The target is a hemerythrin family protein from Desulfovibrionaceae.

Target sequence: MIAWDESLAVGVTEIDEQHQAIIRLINDLAARQGQAEEADAAKALAFLRAYLHDHFDLETELMLDLGYPELDAHRQQHELFANHVIFFEIEKEFGVVSEQMLADILVFLKEWFISHITQEDKALGEFVRVQAMSG

Starting antibody Fv, with heavy (HC) and light (LC) chains each numbered sequentially: VH: QVQLVQSGAEVKKPGASVKVSCKASGYTFTRQDINWVRQAPGQGLEWMGWISPFYGSPNYAQKVQGRVTMTADTSTSTAYMDLRSLRSDDTAVYYCARLLPLRIRTRVAVWGQGTTVTVSS VL: DIVMTQTPLSLSVTPGQPASISCKSSQSPSSDFDIWRDYWYLQKPGQPPQLLIYKASNRASGVPDRFSGSGSGTDFTLKISRVEAEDVGIYYCMQKIVGLYTFGQGTKVEIK

Structure prediction before any mutation:
């Protein structure tokens, strides 16, 4: 379980709202361990993956609009996440997720997402704040 | 100018496949998804799916899941839609499109000219 | 699956008169996901569709100010304050939710 607190905020309202939604989706997926059928867990995981894709598109739109200097490096982190083989292959081939696969995916999601928002998204948020003050 | 230019019309028999191309120009191909939308004669627009040229991953509408493959070739800035096991109700105009205005200044969606696919015996 | 329902499906309008098209989503988006994902397209006869309104209320480039969009949640409206002959065609609402796109069935606008 990941608890939201203001130390995770990056300072951009729409991004912070989507980050909170992503945390809730990760926690909802975690709550399905031992509770839901494997097909229901797979649907929840597919929904989360699709939401993350849309969220990354939002961040890309913002970076393009602002001329963010680290856009390519930031998007490379999104690409590394999207190319995680275990996550992609499980959803693509079977439409179900075993309890052990779900546990492994949840560890990856929690670690990657917290690292991403506290590092890459914080840096973007600071750039947005500085641009707003100079403009 | 941002443009999406599609391959020419196709006539196919039921059970065949069709592959429609969509060549992008005037922007960085990997920064935006390419959507595929079809329109049967006298009917409305039906979203079929998208391909992310950056991630190389597609997402498909449930109705066509299992029969469609969407890909992108970043070296040629070209997206492809391959629809298999064609049926007569696949007869439609197929569009590739950037459905959303990603850049605030342009505020424009861009559609290809359409590719007519006719499936008949 | 999400269904977008447009009302009316057909509309005959005297030139210079207003027109209003409603679009209702079968799924209520959570407030957590409300990021203004509703769009309007016009398909003029013999042409590909063109964007009119993005994110519920913003006009695309080159769209006259007689077109306006409003709404949130499940209910969205496109208004044309004074219909002109060039406005004939089929109007589609579209919603983007969670990697999926769904068009309404279309509203045919004609001059009577």
């Amino acid at each position: 379980m990941i608890a939201w607190d203001e130390s995770l905020a990056v300072g951009v309202t729409e991004i912070d709202e989507q980050h909170q939604a992503i945390i809730r989706l990760i926690n909802d997926l975690a709550a399905r361990q031992g509770q839901a059928e494997e097909a229901d867990a797979a649907k929840a995981l597919a929904f989360l993956r699709a939401y993350l894709h849309d969220h990354f598109d939002l961040e890309t739109e913002l970076m393009l609009d602002l001329g963010y200097p680290e856009l390519d490096a930031h998007r490379q982190q999104h690409e590394l996440f999207a190319n995680h083989v275990i996550f992609f292959e499980i959803e693509k081939e079977f439409g179900v997720v075993s309890e052990q696969m779900l546990a492994d995916i949840l560890v990856f999601l929690k670690e990657w997402f917290i690292s991403h928002i506290t590092q890459e998204d914080k840096a973007l948020g600071e750039f947005v704040r500085v641009q707003a003050m100079s403009g | 100018q941002v443009q999406l230019v599609q391959s020419g019309a196709e006539v196919k028999k039921p059970g065949a496949s069709v592959k429609v191309s969509c060549k992008a120009s005037g922007y960085t191909f990997t920064r935006q998804d390419i959507n595929w939308v079809r329109q049967a004669p006298g009917q409305g627009l039906e979203w079929m799916g998208w391909i992310s040229p950056f991630y190389g991953s597609p997402n498909y509408a449930q109705k066509v899941q299992g029969r469609v493959t969407m890909t992108a070739d970043t070296s040629t800035s070209t997206a492809y839609m391959d629809l298999r096991s064609l049926r007569s109700d696949d007869t439609a105009v197929y569009y590739c499109a950037r459905l959303l205005p990603l850049r605030i200044r342009t505020r424009v969606a861009v559609w290809g000219q359409g590719t007519t696919v006719t499936v008949s015996s | 699956d999400i269904v977008m329902t447009q009302t009316p499906l057909s509309l005959s309008v005297t030139p210079g008169q207003p027109a209003s098209i409603s679009c209702k989503s079968s799924q209520s988006p959570s407030s957590d996901f409300d990021i203004w994902r509703d769009y309007w397209y016009l398909q003029k006869p013999g042409q590909p569709p063109q964007l009119l309104i993005y994110k519920a209320s913003n006009r695309a480039s080159g769209v006259p100010d007689r077109f306006s969009g409003s709404g949130s949640g499940t209910d969205f409206t496109l208004k044309i304050s004074r219909v002109e002959a060039e406005d004939v065609g089929i109007y589609y609402c579209m919603q983007k939710i969670v990697g999926l796109y769904t068009f309404g069935q279309g509203t045919k606008v004609e001059i009577k």

Every structure and outcome here is a computed prediction, not a measurement from an assay.

## Step 1: LC 97

LC Ile97, in CDR-L3, makes no stable contact with the target. What does LC Ile97→Leu do to predicted affinity?

Result: It raises it. Leu97 only grazes target Asp54, but elsewhere LC Arg37 gains a salt bridge to target Glu14, and HC Arg103 a hydrogen bond to the backbone of target Leu64. The benefit may be indirect, through how the loops settle. This variant becomes the parent sequence, on which further changes are made.

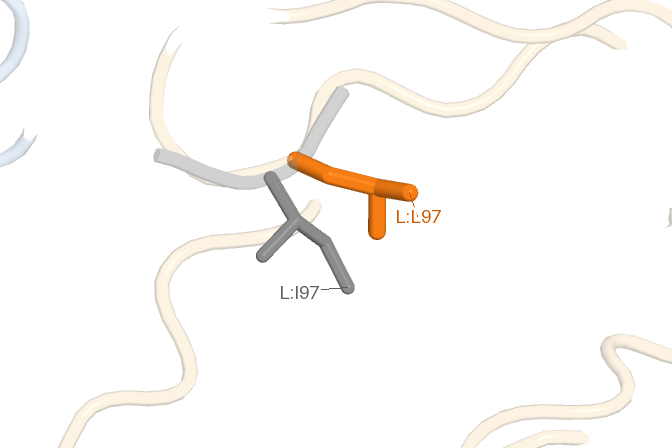
LC Ile97→Leu, with the old side chain gray and the new one orange; target residues, blue in close-ups, are too distant to appear here. Throughout, dashed lines are the polar contacts of just the one model drawn; the description keeps to bonds found in a majority of the models.

## Step 2: HC 102

HC Leu102, in CDR-H3, brushes target Leu64. Does HC Leu102→Tyr give the target a stronger predicted partner than the parent sequence?

Result: No, an equivalent one, so the change is dropped. Tyrosine only skims target Asp57 and Glu61, probably too lightly to matter.

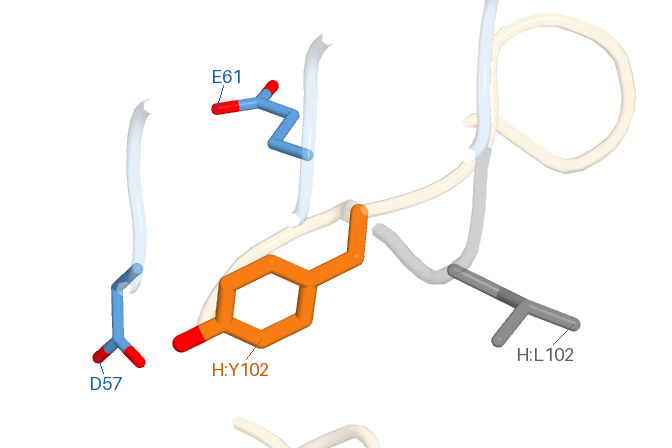
HC Leu102→Tyr with target Asp57 and Glu61.

## Step 3: HC 104

HC Ile104, in CDR-H3, rests against target Asp65 and forms a backbone hydrogen bond to it. Is the HC Ile104→Ser variant a weaker or stronger partner?

Result: Neither, by prediction, and the parent sequence stands. Serine has no lasting contact, and HC Arg103 loses its bond to the target Leu64 backbone. These interactions seem to contribute little.

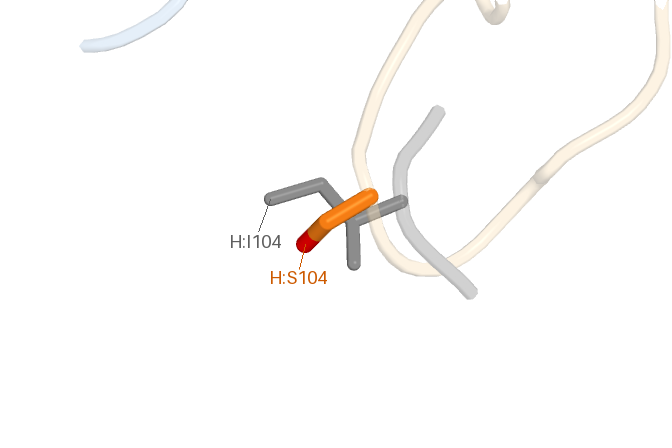
HC Ile104→Ser, with the old binder overlaid on the new pose.

## Step 4: LC 37

LC Arg37, in CDR-L1, forms a salt bridge with target Glu14. What does LC Arg37→Glu do to affinity?

Result: It sharply reduces predicted affinity, so arginine stays. Glutamate finds no stable partner, LC Phe33 leaves target Tyr51, and LC Lys55 loses its salt bridge to target Glu61. A negative charge facing this acidic surface is probably repelled, disturbing other contacts too.

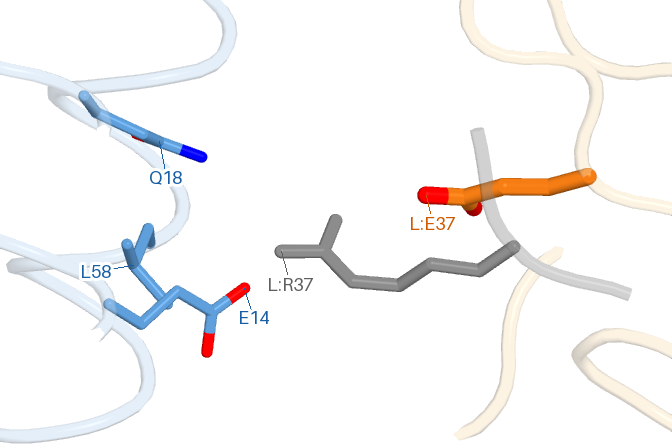
LC Arg37→Glu with target Glu14, Gln18 and Leu58.

## Step 5: HC 54 and 55

In CDR-H2, HC Phe54 lies against target Arg75 and Glu79, while HC Tyr55 covers target His53, His78, Glu79 and Ala82. Does HC Phe54→Tyr + HC Tyr55→Glu make a stronger partner?

Result: No, a weaker one is predicted, and neither change is kept. Tyr54 adds contact with target His78 and hydrogen bonds to the backbone of Arg75 and Glu79. Glu55 hydrogen-bonds to target His53 but gives up His78 and Glu79. Losing the ring at HC 55 may outweigh the new bonds, though this step cannot separate the changes.

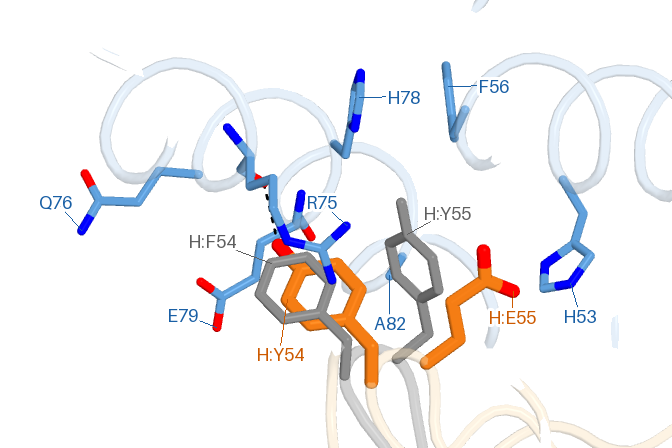
HC Phe54→Tyr + HC Tyr55→Glu with target His53, Arg75, His78, Glu79 and Ala82.

## Step 6: HC 103

HC Arg103, in CDR-H3, leans on target Leu64 and hydrogen-bonds to its backbone. Is the HC Arg103→His variant weaker or stronger?

Result: Weaker, as modelled, so arginine remains. Histidine touches target Leu64 and Asp65 without the hydrogen bond, and LC Phe33 loses target Tyr51. That bond vanished harmlessly in step 3, so arginine's reach and positive charge near acidic residues are likelier explanations.

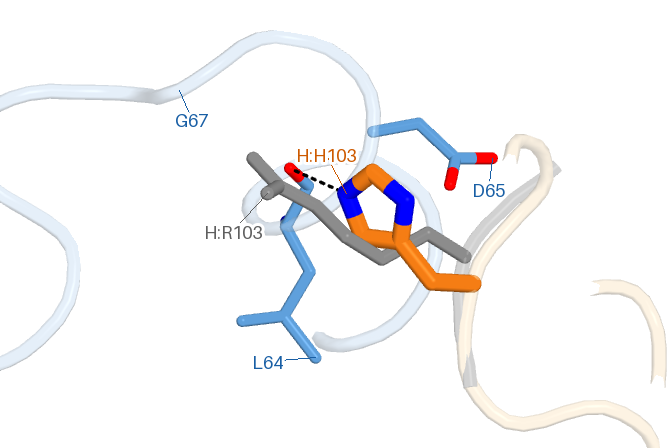
HC Arg103→His with target Leu64, Asp65 and Gly67.

## Step 7: HC 104

HC Ile104 still has its packing and backbone hydrogen bond with target Asp65. What does HC Ile104→His do to predicted affinity?

Result: It leaves it about the same, and the change is set aside. Histidine hardly reaches target Asp65. As with serine, close contact here appears dispensable.

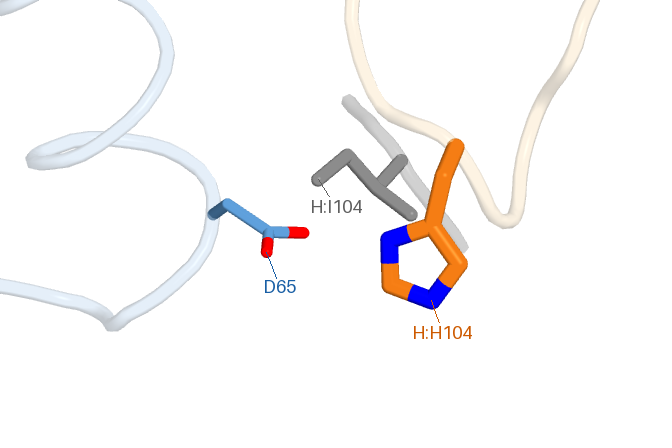
HC Ile104→His with target Asp65.

## Step 8: HC 54

HC Phe54 lies across target Arg75 and Glu79. Does HC Phe54→Asn give the target a stronger partner?

Result: No, a weaker one in the prediction, so phenylalanine stays. Asparagine keeps target Glu79 but loses Arg75, and new contacts from HC Arg31 to target Leu71 and Arg75 do not compensate. A broad ring probably covers the carbon stems of these charged side chains better than a small amide can.

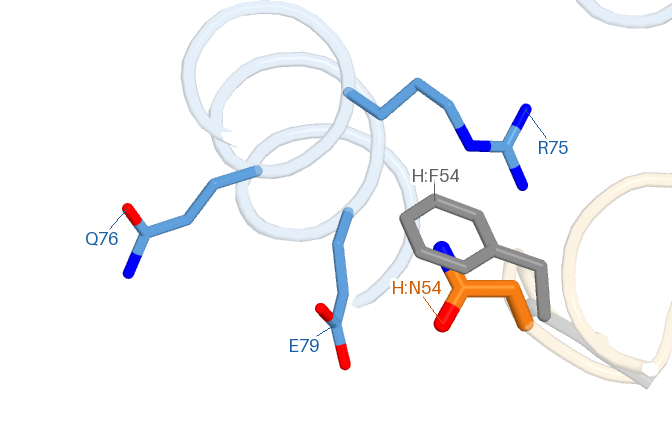
HC Phe54→Asn with target Arg75, Gln76 and Glu79.

## Step 9: LC 33 and 97

LC Phe33, in CDR-L1, nestles among target Ala21, Arg24, Leu25, Phe47 and Tyr51, while LC Leu97 grazes target Asp54. Is the LC Phe33→Tyr + LC Leu97→Val variant a weaker or stronger partner?

Result: Weaker, the prediction says, and both changes are dropped. Tyr33 hydrogen-bonds to target Asp28 but keeps only Leu25 and Phe47 from its old patch. Val97 makes no steady contact. The hydroxyl may draw the ring out of a largely hydrophobic seat, or valine, branched like the earlier isoleucine, may undo step 1.

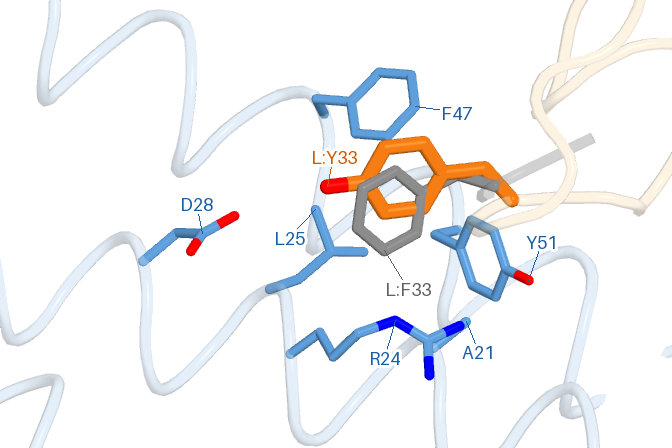
LC Phe33→Tyr with target Ala21, Arg24, Leu25, Asp28, Phe47 and Tyr51.

## Step 10: HC 30 and 55

HC Thr30, in CDR-H1, makes a backbone hydrogen bond to target Arg75, and HC Tyr55 covers target His53, His78, Glu79 and Ala82. What does HC Thr30→Val + HC Tyr55→Leu do to affinity?

Result: It greatly reduces predicted affinity, so the parent sequence is unchanged. The variant cannot be placed reliably on the target, so contacts cannot explain the loss or assign it to either change.

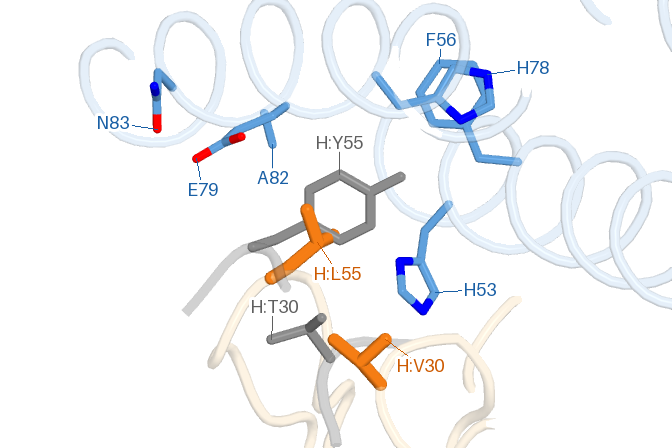
HC Thr30→Val + HC Tyr55→Leu with target His53, Phe56, His78, Glu79 and Ala82.

## Step 11: HC 31

HC Arg31, in CDR-H1, rests on target Leu64. Does HC Arg31→Tyr make a stronger partner than the parent sequence?

Result: Yes, a stronger one is predicted, and it becomes the parent sequence. Tyrosine keeps target Leu64 and adds Leu71 and Arg75, although HC Arg103 loses its bond to the target Leu64 backbone. A neutral ring plausibly suits these leucines and avoids placing a positive charge beside target Arg75.

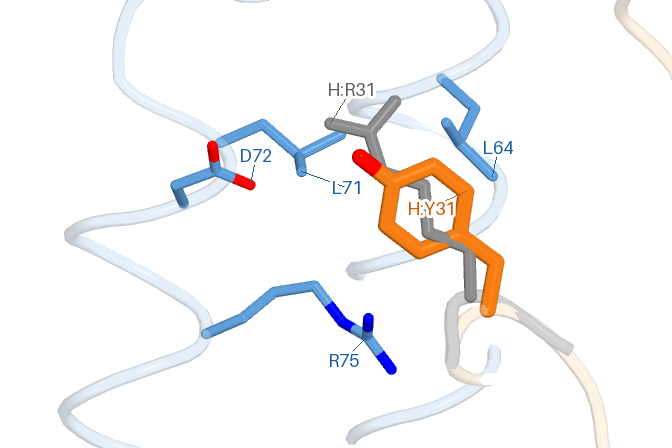
HC Arg31→Tyr with target Leu64, Leu71, Asp72 and Arg75.

## Step 12: HC 55

In this parent sequence, HC Tyr55 contacts target His53, His78 and Ala82. Is the HC Tyr55→Arg variant weaker or stronger?

Result: Far weaker, as computed, so tyrosine stays. Arginine hydrogen-bonds to target His53 and still touches Ala82, but loses His78, which HC Phe54 picks up. The site seems to need a flat aromatic ring at HC 55 more than a hydrogen bond.

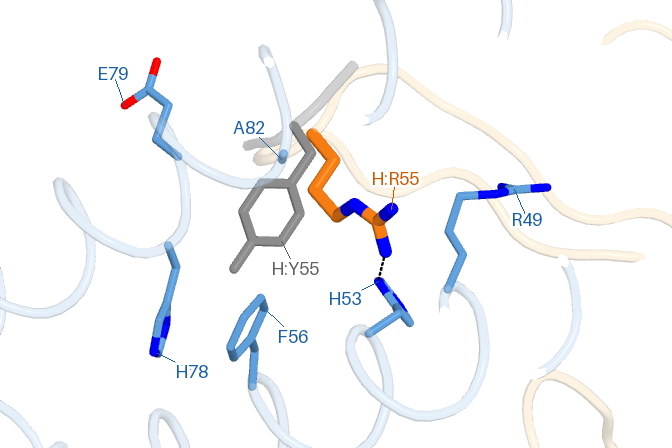
HC Tyr55→Arg with target Arg49, His53, His78, Glu79 and Ala82.

## Step 13: HC 102 and 104

HC Leu102 brushes target Leu64, and HC Ile104 sits against target Asp65. What does HC Leu102→Tyr + HC Ile104→Ser do to predicted affinity?

Result: It raises it, and both changes join the parent sequence. Tyr102 and Ser104 merely graze target Glu61 and Asp65, respectively. Elsewhere, HC Tyr31 gains a hydrogen bond to target Asp72, and HC Arg103 settles against target Glu61, suggesting an indirect benefit. Each change was neutral alone before Tyr31 arrived, so the gain may depend on their pairing, on Tyr31, or on both.

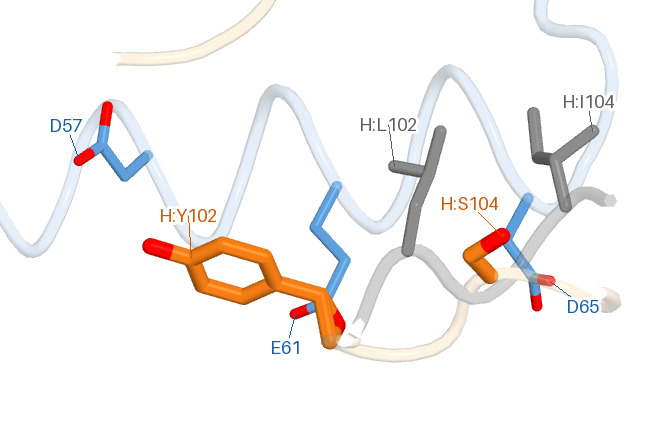
HC Leu102→Tyr + HC Ile104→Ser with target Asp57, Glu61 and Asp65, the old binder overlaid on the new pose.

## Step 14: HC 30 and 55

HC Thr30 bonds through its backbone to target Arg75, while HC Tyr55 meets target His53, His78, Glu79 and Ala82. Does HC Thr30→Ser + HC Tyr55→Asn give a stronger predicted partner?

Result: No, a weaker one, and neither change is kept. Serine preserves the backbone bond, but asparagine retains only target Ala82. Contacts shift elsewhere too, yet the missing ring is the likelier cause, in keeping with step 12.

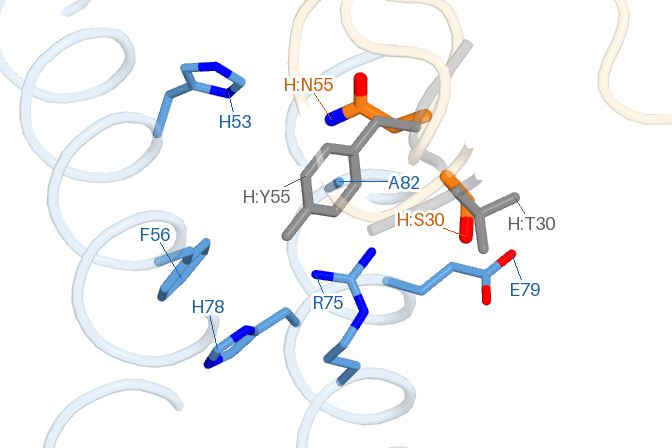
HC Thr30→Ser + HC Tyr55→Asn with target His53, Arg75, His78, Glu79 and Ala82.

## Step 15: HC 54

HC Phe54 still spans target Arg75 and Glu79. Is the HC Phe54→Ile variant a weaker or stronger partner?

Result: Weaker, by prediction, so the parent sequence stands. Like asparagine, isoleucine keeps target Glu79 and loses Arg75. LC Ile35 also loses target Tyr51. Hydrophobicity alone seems insufficient without the ring's breadth.

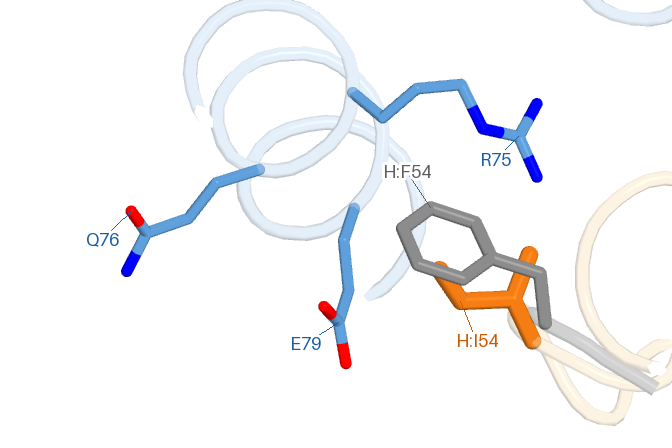
HC Phe54→Ile with target Arg75, Gln76 and Glu79.

## Step 16: LC 99

LC Gly99, in CDR-L3, makes a backbone hydrogen bond to target Asp54. What does LC Gly99→Ser do to affinity?

Result: It reduces predicted affinity severely, so glycine stays. Serine loses the bond and only skims target Ala50, His53 and Asp54, while LC Asp32 loses its salt bridge to target Arg24. Glycine probably permits a close approach or backbone shape that even a small side chain prevents.

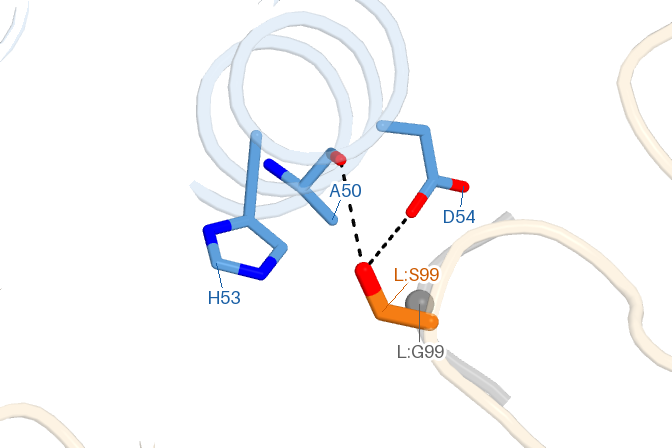
LC Gly99→Ser with target Ala50, His53 and Asp54.

## What the target wants

The best design comes from step 13 and carries LC Ile97→Leu + HC Arg31→Tyr + HC Leu102→Tyr + HC Ile104→Ser. It is predicted to be a far better partner than the start, with moderate confidence in its modelled interface.

Its sequence: VH: QVQLVQSGAEVKKPGASVKVSCKASGYTFTYQDINWVRQAPGQGLEWMGWISPFYGSPNYAQKVQGRVTMTADTSTSTAYMDLRSLRSDDTAVYYCARLLPYRSRTRVAVWGQGTTVTVSS VL: DIVMTQTPLSLSVTPGQPASISCKSSQSPSSDFDIWRDYWYLQKPGQPPQLLIYKASNRASGVPDRFSGSGSGTDFTLKISRVEAEDVGIYYCMQKLVGLYTFGQGTKVEIK

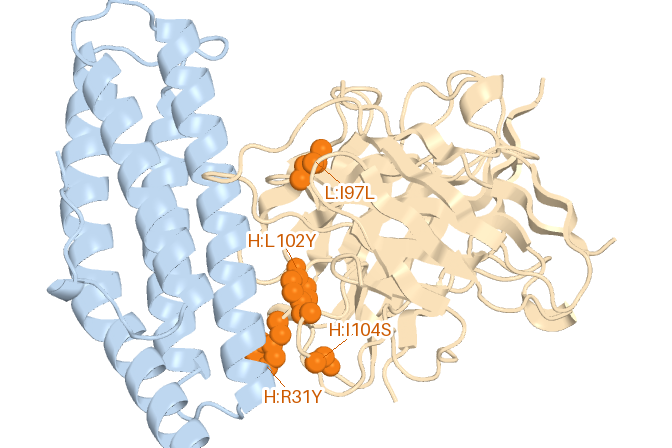
The whole final complex, with the target pale blue, the binder pale orange and side chains that differ from the start as orange spheres.

On the heavy chain, the predictions favor aromatic rings against the target's helices: HC Tyr31 on target Leu64, Leu71 and Arg75, HC Phe54 on target Arg75 and Glu79, and HC Tyr55 among target His53, His78, Glu79 and Ala82. They also favor a long, positive side chain at HC 103, where arginine ends up bridging to target Glu14. HC Tyr102 and Ser104 touch lightly and help together in the presence of Tyr31.

On the light chain, they favor leucine at LC 97, arginine over glutamate at LC 37, and glycine at LC 99 for its backbone bond to target Asp54. The best model also retains hydrophobic LC Phe33 and Val98 around target Phe47, and salt bridges from LC Asp32 to target Arg24 and LC Lys96 to target Asp54, though none of these was varied alone.

The predictions argue against removing the rings at HC 54 and 55, putting histidine at HC 103, reversing the charge at LC 37, or adding a side chain at LC 99. Variants that exchange aromatic packing for a new hydrogen bond are predicted to be weaker partners.